# A nanobody against an Actinomycetes ester cyclase

Target, an ester cyclase from Actinomycetes: MGDPGGPKHGIPAALEFYRQLCKDFRAEKEERTHTYYSEDAVTIENAMTGTVPNSFMGLPGNGRRISFRILHVFEFRDGRISRENVWLDGASIVAQLTAPAQAG

Starting nanobody: QVQLVQSGGGLVQAGGSLRLSCAASVRILDLIAIGWYRQAPGKQRELVADILRTGLRSYADSGKGRFTISRDNAKNTVYLQMNRLKPEDTAVYYCHARYTPNPEDTAWGQGTQVTVSS

Predicted starting complex, target first:
Amino acid sequence: MGDPGGPKHGIPAALEFYRQLCKDFRAEKEERTHTYYSEDAVTIENAMTGTVPNSFMGLPGNGRRISFRILHVFEFRDGRISRENVWLDGASIVAQLTAPAQAG
Amino acid sequence: QVQLVQSGGGLVQAGGSLRLSCAASVRILDLIAIGWYRQAPGKQRELVADILRTGLRSYADSGKGRFTISRDNAKNTVYLQMNRLKPEDTAVYYCHARYTPNPEDTAWGQGTQVTVSS
């Protein structure tokens, strides 16, 4: 059973997404909150809390602390990972990064 | 069919450090997740830390700030650095990997004893 030639470009994009996340976001808490199984996929949710020293999603962070969730979906074909997608709760992130500054 | 070979562990005084290693028989990037569970006598096996294929890490509260998971994809190896060890960290530590959508299709290492003396 060979490696399928499927959507490997989705897989490299997930790795690049995470590389960029590590540049933009300084994690303080990283928690696995949910794992869901379906016939040909695994969905994994993590909760993240940390700071954005410079920018994130094109928005200034100015050291703000934010919390958000990351959802990973791993799809399988012929017993091997064929696709990996990553989502953030972007509306919440934008709301947190664009809110008026709070006194400490 | 994924095999996990553990090394490290042993006896250490409280406040000490240990590094655990786990080598996989396949590439780390072919796994959904790889990491560490532990089981103290009379307790259920609990997650300590793991790392997803993307590199995203997760930590249990019990070791947060003291334990760090890392990986070397070229060597197919994951590491758990345990600092400021406490007697309550005494347990058998198991490397664990998930690689299919079936929740029962996982791989476990044979376990390594970590004992922290007061």

The site spans the target's strands, nearby helical residues and a loop. Its hydrophobic surface includes V42, I44, M48, I70, F74 and F76, with polar groups supplied by Y18, E30, R32, Y37, N46, H72 and E84. The binder makes most of its contacts through CDR2, while CDR1 rests on the two phenylalanines and CDR3 reaches the loop after target Y37. Numbering is sequential along each chain and follows no antibody scheme.

All structures and outcomes here are computed predictions, not measurements. Each round edits the template, meaning the best design so far.

## CDR2 and its neighbours on the target's strands

Round 1 makes L52F, which is predicted to be strongly deleterious. Binder L52, in CDR2, lies against target I44 and H72, and with phenylalanine there the model cannot place the nanobody reliably. The edit preserves hydrophobic character, so the likely problem is the size and shape of the ring.

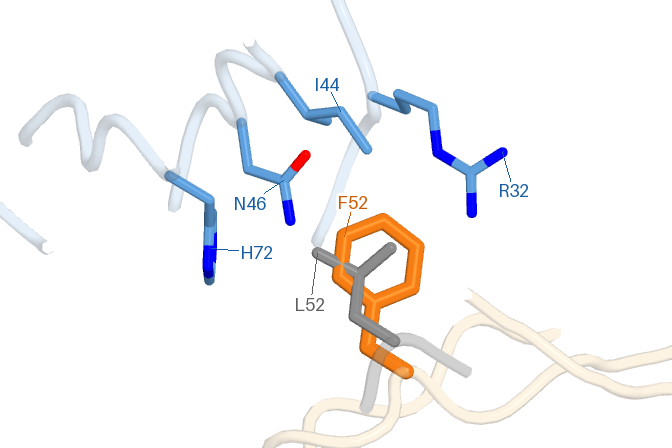
L52F among target R32, I44, N46 and H72, with the old side chain in gray, the new one in orange and target residues in blue. These views use one predicted model apiece and draw its polar contacts as dashes; the text follows the consensus of the predictions, so the two can differ.

Round 2 pairs L56R in CDR2 with T100S in CDR3, and the variant is far less likely to bind, by the model. Binder L56 nestles among target Y18, N46, M48, I70 and H72, whereas binder T100 only grazes target V42 and F76. No dependable pose emerges for the variant. A charge in the leucine's largely nonpolar pocket is a plausible cause, but the two edits are not tested apart.

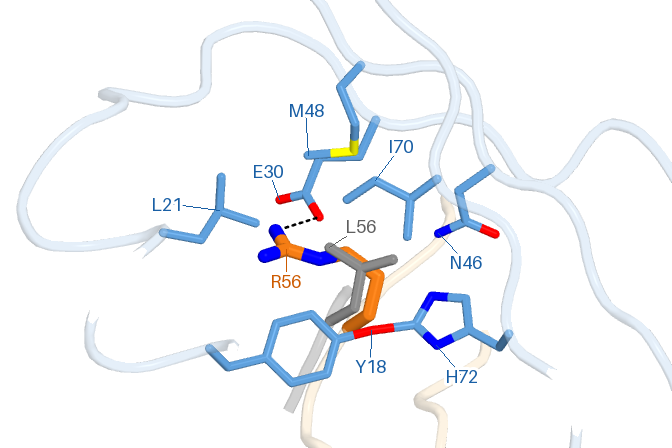
L56R with target Y18, N46, M48, I70 and H72.

Round 3 combines I32V in CDR1 with R57K in CDR2, and the pair is predicted to be beneficial. The smaller valine stays on target F74 and F76 but lets go of V42. The arginine's salt bridge to target E30 gives way to a lysine that only brushes the surface, and binder K64 leaves target K29. These losses do not explain the gain, and neither edit can be credited alone. Both enter the template.

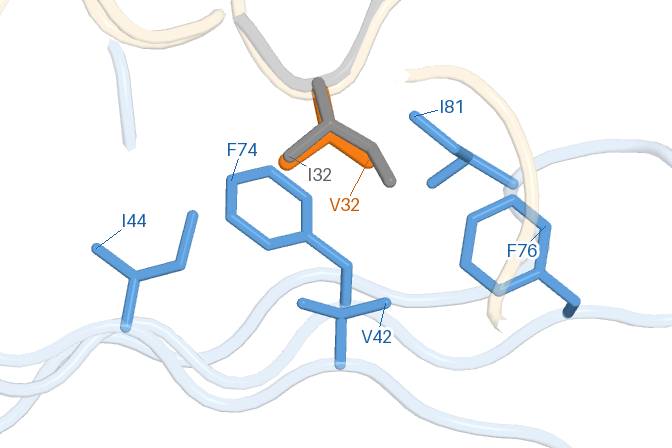
I32V with target V42, I44, F74, F76 and I81.

Round 4 makes L52E, computed to be highly unfavorable. The template's leucine touches target R32, I44 and H72, while the glutamate variant has no trustworthy placement. A carboxylate could in principle pair with that arginine, but the cost of burying it beside the isoleucine probably dominates.

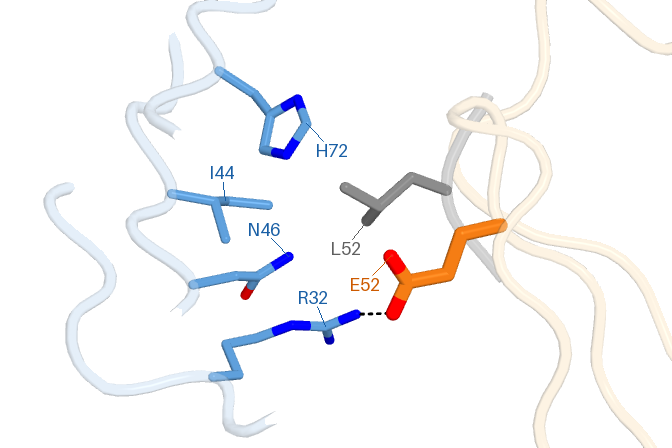
L52E with target R32, I44, N46 and H72.

In round 5, L56Y is expected to hurt badly. Leucine fills the pocket lined by target Y18, M48 and I70, and with tyrosine the model settles on no convincing complex. A rigid ring tipped with a hydroxyl may be both too long and too polar for this space.

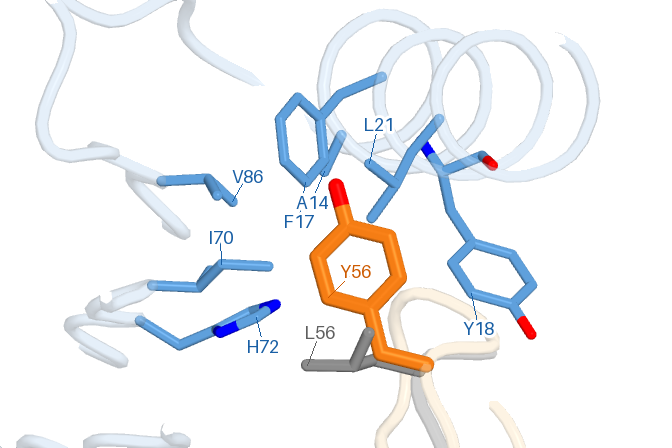
L56Y laid onto the template's pose, with target F17, Y18, L21, I70 and H72.

Round 6 makes L52I, which is predicted to destabilize the complex. Isoleucine keeps target H72 and picks up F74 but loses R32 and I44; elsewhere, binder P101 gains target V42. Since the two side chains match in size, the result suggests that the position of the branch matters as well as hydrophobicity.

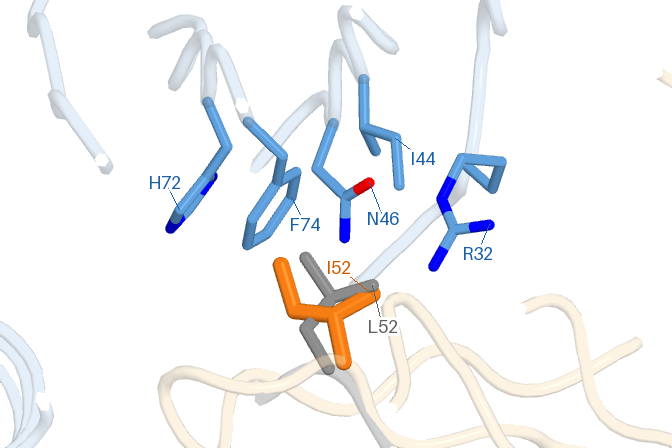
L52I with target R32, I44, H72 and F74.

Round 7, L56M, is predicted to be neutral. Methionine reproduces the leucine's contacts with target Y18, N46, M48, I70 and H72, presumably because a flexible nonpolar chain of similar volume can adapt to the same pocket. The template keeps leucine.

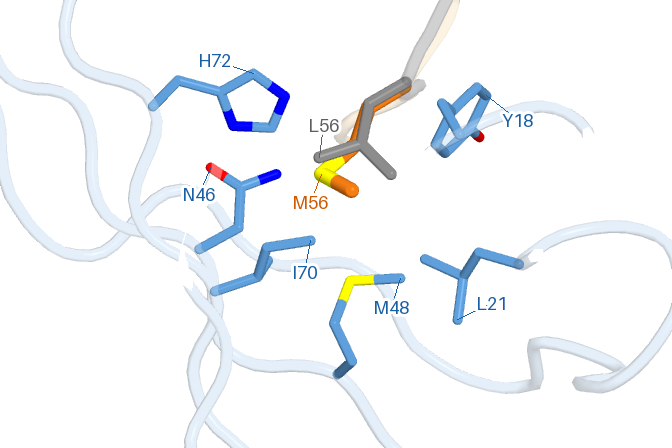
L56M with target Y18, N46, M48, I70 and H72.

## CDR3 beside target F76

Round 8 makes T100G, and the edit is expected to help. Like threonine, glycine has only glancing contact with target V42 and F76. Nearby, binder V32 now reaches target V42, and binder P101 gives up target E39. Glycine allows backbone angles that threonine resists, so the benefit may come indirectly from how the loop settles. G100 joins the template.

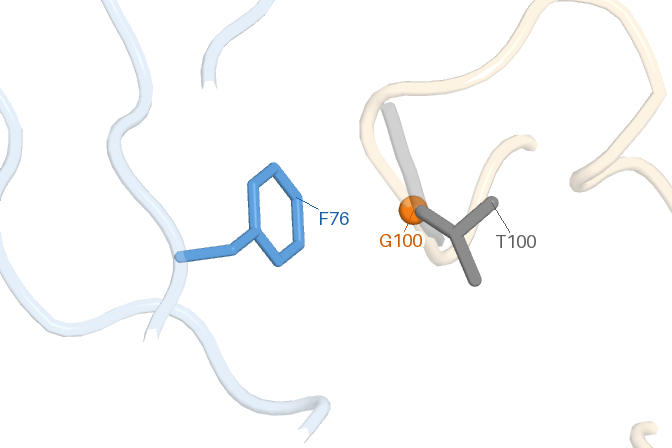
T100G beside target F76.

## CDR2 from the target's helix to its R32 strand

In round 9, L56F is computed to be unfavorable. The ring retains target Y18, I70 and H72 but trades N46 and M48 for F17 and L21. Binder T54 also loses its contact with target Y18 and its hydrogen bond to H72, touching target E84 instead. The larger side chain appears to fit only by disturbing its neighbour.

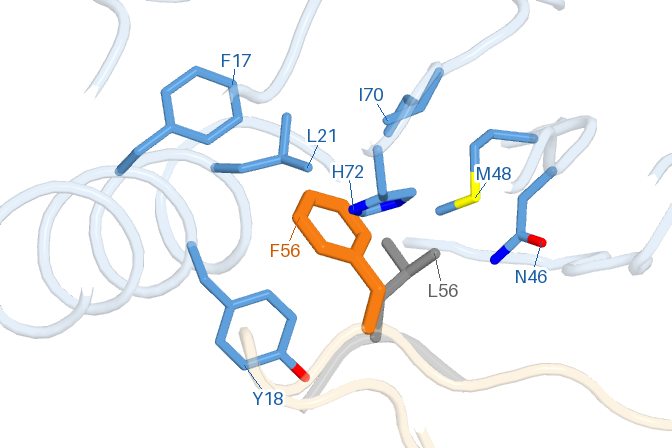
L56F with target F17, Y18, L21, N46, M48, I70 and H72.

Round 10 makes S58D, leaving the nanobody less likely to bind, by the model. In this template, serine hydrogen-bonds to target R32 and N46. Aspartate lies against target E31 and R32 and bonds to the latter's backbone, but the link to N46 disappears, as does the backbone hydrogen bond between binder Y59 and target E30. Those losses seem to outweigh any attraction to the arginine.

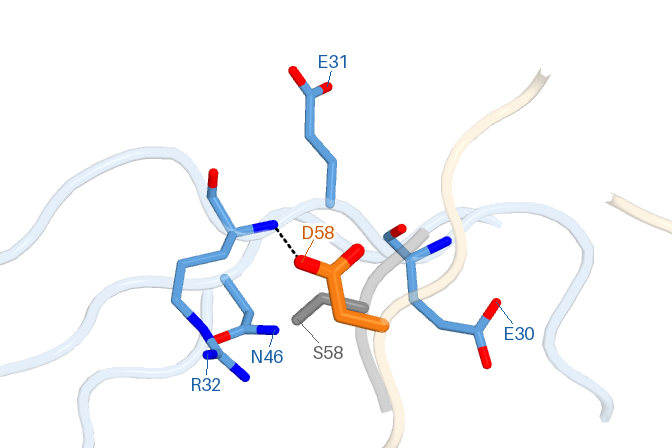
S58D with target E30, E31, R32 and N46.

Round 11, T54S, is predicted to stabilize the complex. Threonine presses against target A14, Y18 and H72, while serine keeps just the A14 contact and the hydrogen bond to H72. The hydroxyl is probably the useful part, and removing the methyl may relieve crowding. S54 is carried forward.

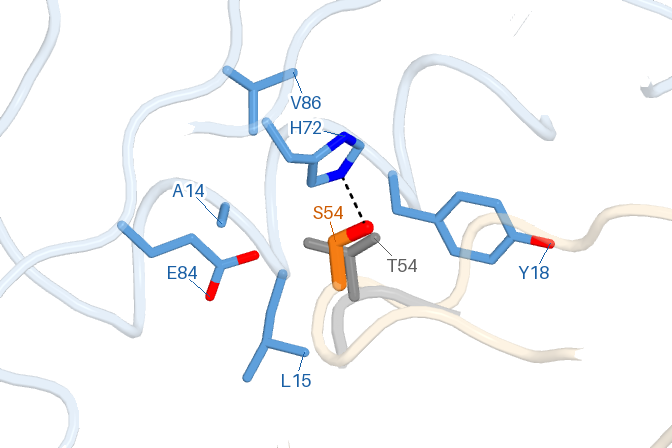
T54S with target A14, Y18, H72 and E84.

## CDR1 and CDR2 near target I81 and H72

Round 12 makes D30K, which is expected neither to help nor to hurt. Either residue at this CDR1 position merely skims target I81, though binder R53 gains contact with that isoleucine. Tolerance of a charge reversal suggests a side chain facing solvent. The template is unchanged.

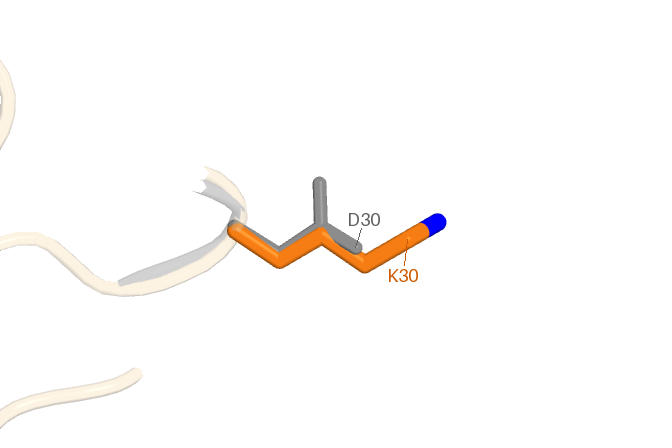
D30K, with no target residue close enough to be drawn.

Round 13 pairs D30E with L52D, a combination predicted to be severely deleterious. Binder position 30 still hardly reaches target I81. At binder position 52, aspartate replaces the packing on target I44 and H72 with a hydrogen bond to the histidine, and binder S54 loses its own bond there. Binder R53 and S58 also lose packing on target E84 and R32, respectively. Earlier rounds make L52D the likelier cause, although this variant does not isolate it.

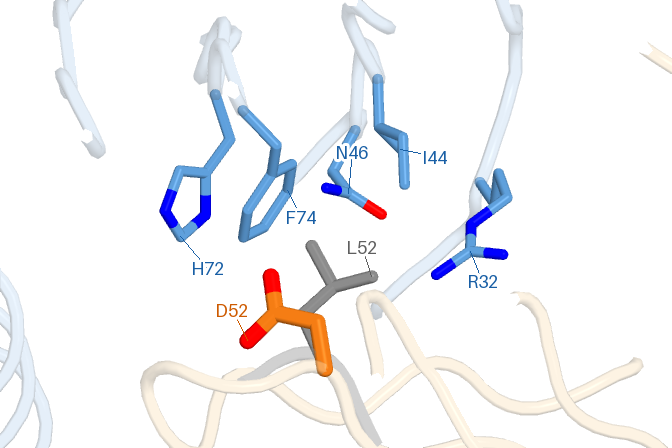
L52D with target R32, I44, N46, H72 and F74.

## CDR3 at the rim

In round 14, N102R is computed to make no real difference. Asparagine sits at the fringe of target Y37 and E39, and arginine only brushes the tyrosine. No salt bridge forms with the glutamate, so the added charge seems to go unused. The template keeps asparagine.

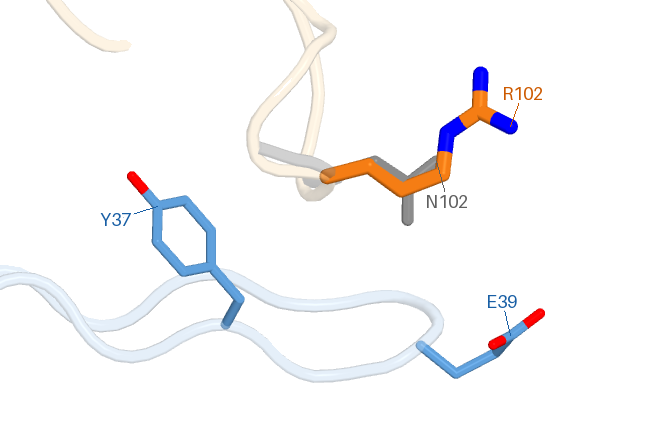
N102R near target Y37 and E39.

Round 15 makes Y99R, and the variant is about as likely to bind as the template, by the model. Neither side chain does more than graze target F76. Binder V32 shifts from target V42 to I81, and binder D61 gains a salt bridge to target K29, while CDR3 loses packing on target V42 and A41. These changes may offset one another, and the edit is not kept.

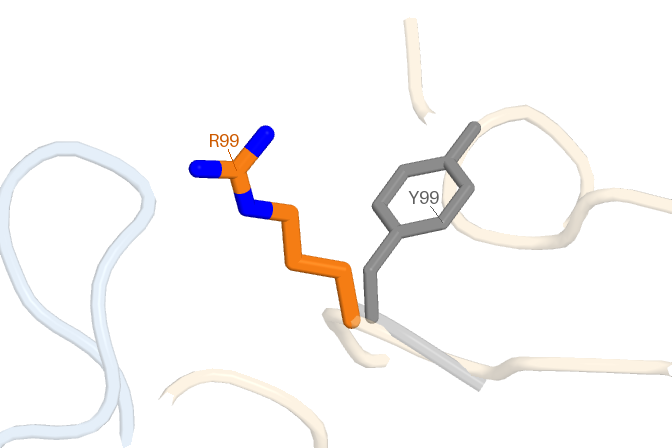
Y99R, with no target residue near enough to show.

## The polar contacts of CDR2

Round 16, R53Y, is predicted to destabilize the complex greatly. Arginine lies along target I11 and F74, hydrogen-bonds to the backbone of I11 and forms a salt bridge with target E84. Tyrosine keeps the nonpolar contacts and adds target I81, but supplies neither polar link. The bond from binder S54 to target H72 also goes. A new salt bridge between binder D61 and target K29 apparently cannot make up for this.

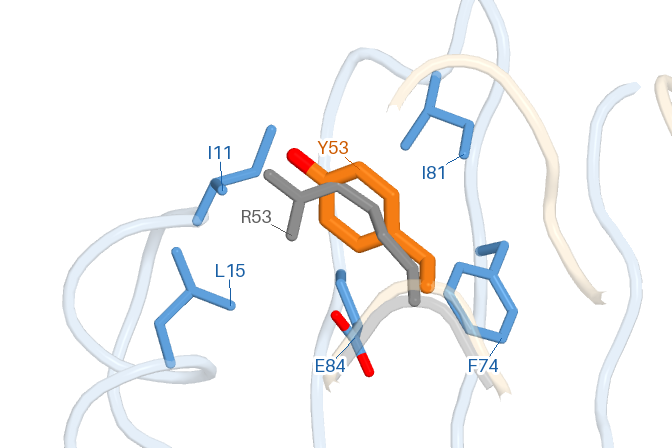
R53Y with target I11, L15, F74, I81 and E84.

Round 17 makes S58R, which is expected to hurt. Arginine rests on target E30 and R32, giving up serine's hydrogen bond to target N46 and bringing like charges together. Binder Y59 loses its backbone pairing with target E30, though binder K64 gains a salt bridge to that glutamate. Both charges tried at this position break the same hydrogen bonds, suggesting that a small, neutral side chain fits best.

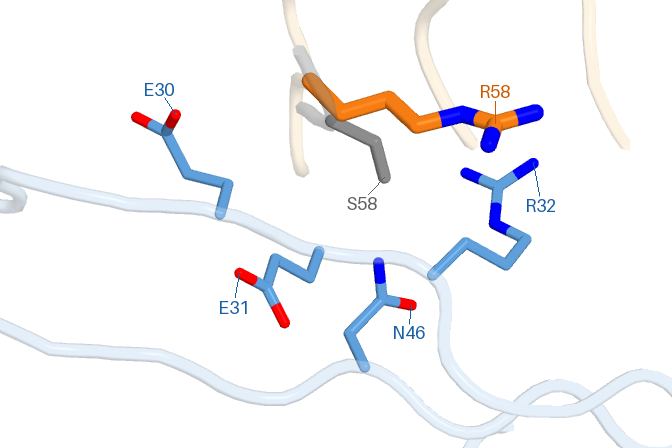
S58R with target E30, E31, R32 and N46.

Round 18 combines S54R with P101A, and together they are computed to be unfavorable. Arginine leaves serine's partners, target A14 and H72, for Y18, V86 and a salt bridge with E84, while binder G55 loses its backbone hydrogen bond to target Y18. In CDR3, alanine retains proline's contacts with target D40, A41 and F76. The visible disruption is in CDR2, but losing proline's rigidity could also contribute.

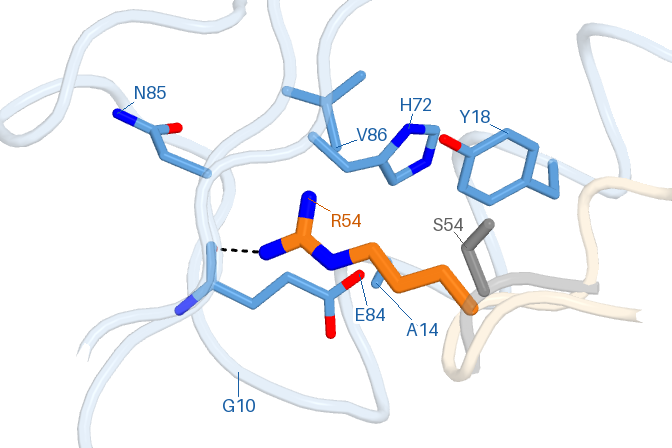
S54R with target A14, Y18, H72, E84 and V86.

## The whole interface

The best design is the template from round 11, carrying I32V, T54S, R57K and T100G. By the model, it is far more likely to bind than the starting nanobody, and its interface is predicted with confidence.

Its sequence: QVQLVQSGGGLVQAGGSLRLSCAASVRILDLVAIGWYRQAPGKQRELVADILRSGLKSYADSGKGRFTISRDNAKNTVYLQMNRLKPEDTAVYYCHARYGPNPEDTAWGQGTQVTVSS

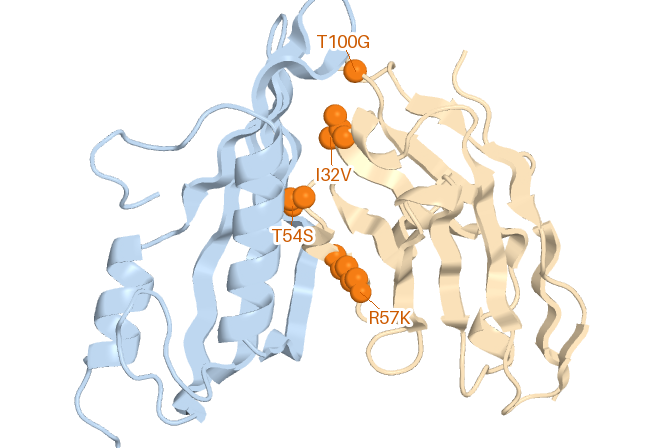
The final complex, with the target in pale blue, the binder in pale orange and side chains that differ from the start as orange spheres.

The predictions favor a binder anchored by CDR2. They prefer leucine at position 52, against target I44 and H72, and leucine or methionine at 56, in the pocket by target Y18, M48 and I70. Around these they favor arginine at 53 for target E84, and serines at 54 and 58 for target H72 and N46. The best design also keeps backbone hydrogen bonds from binder G55 and Y59, a salt bridge from binder D50 to target R32, and contacts from binder R98, P101 and P103 around target Y37 and the adjoining loop, though none of these positions is edited alone.

The predicted gains come with smaller side chains: serine at binder position 54, glycine at 100, and valine at 32 together with lysine at 57. Positive charges at binder positions 30, 99 and 102 are tolerated but add nothing. The predictions argue against aromatic or charged residues at 52 and 56, isoleucine at 52, either charge at 58, and edits that sacrifice CDR2's hydrogen bonds for new contacts.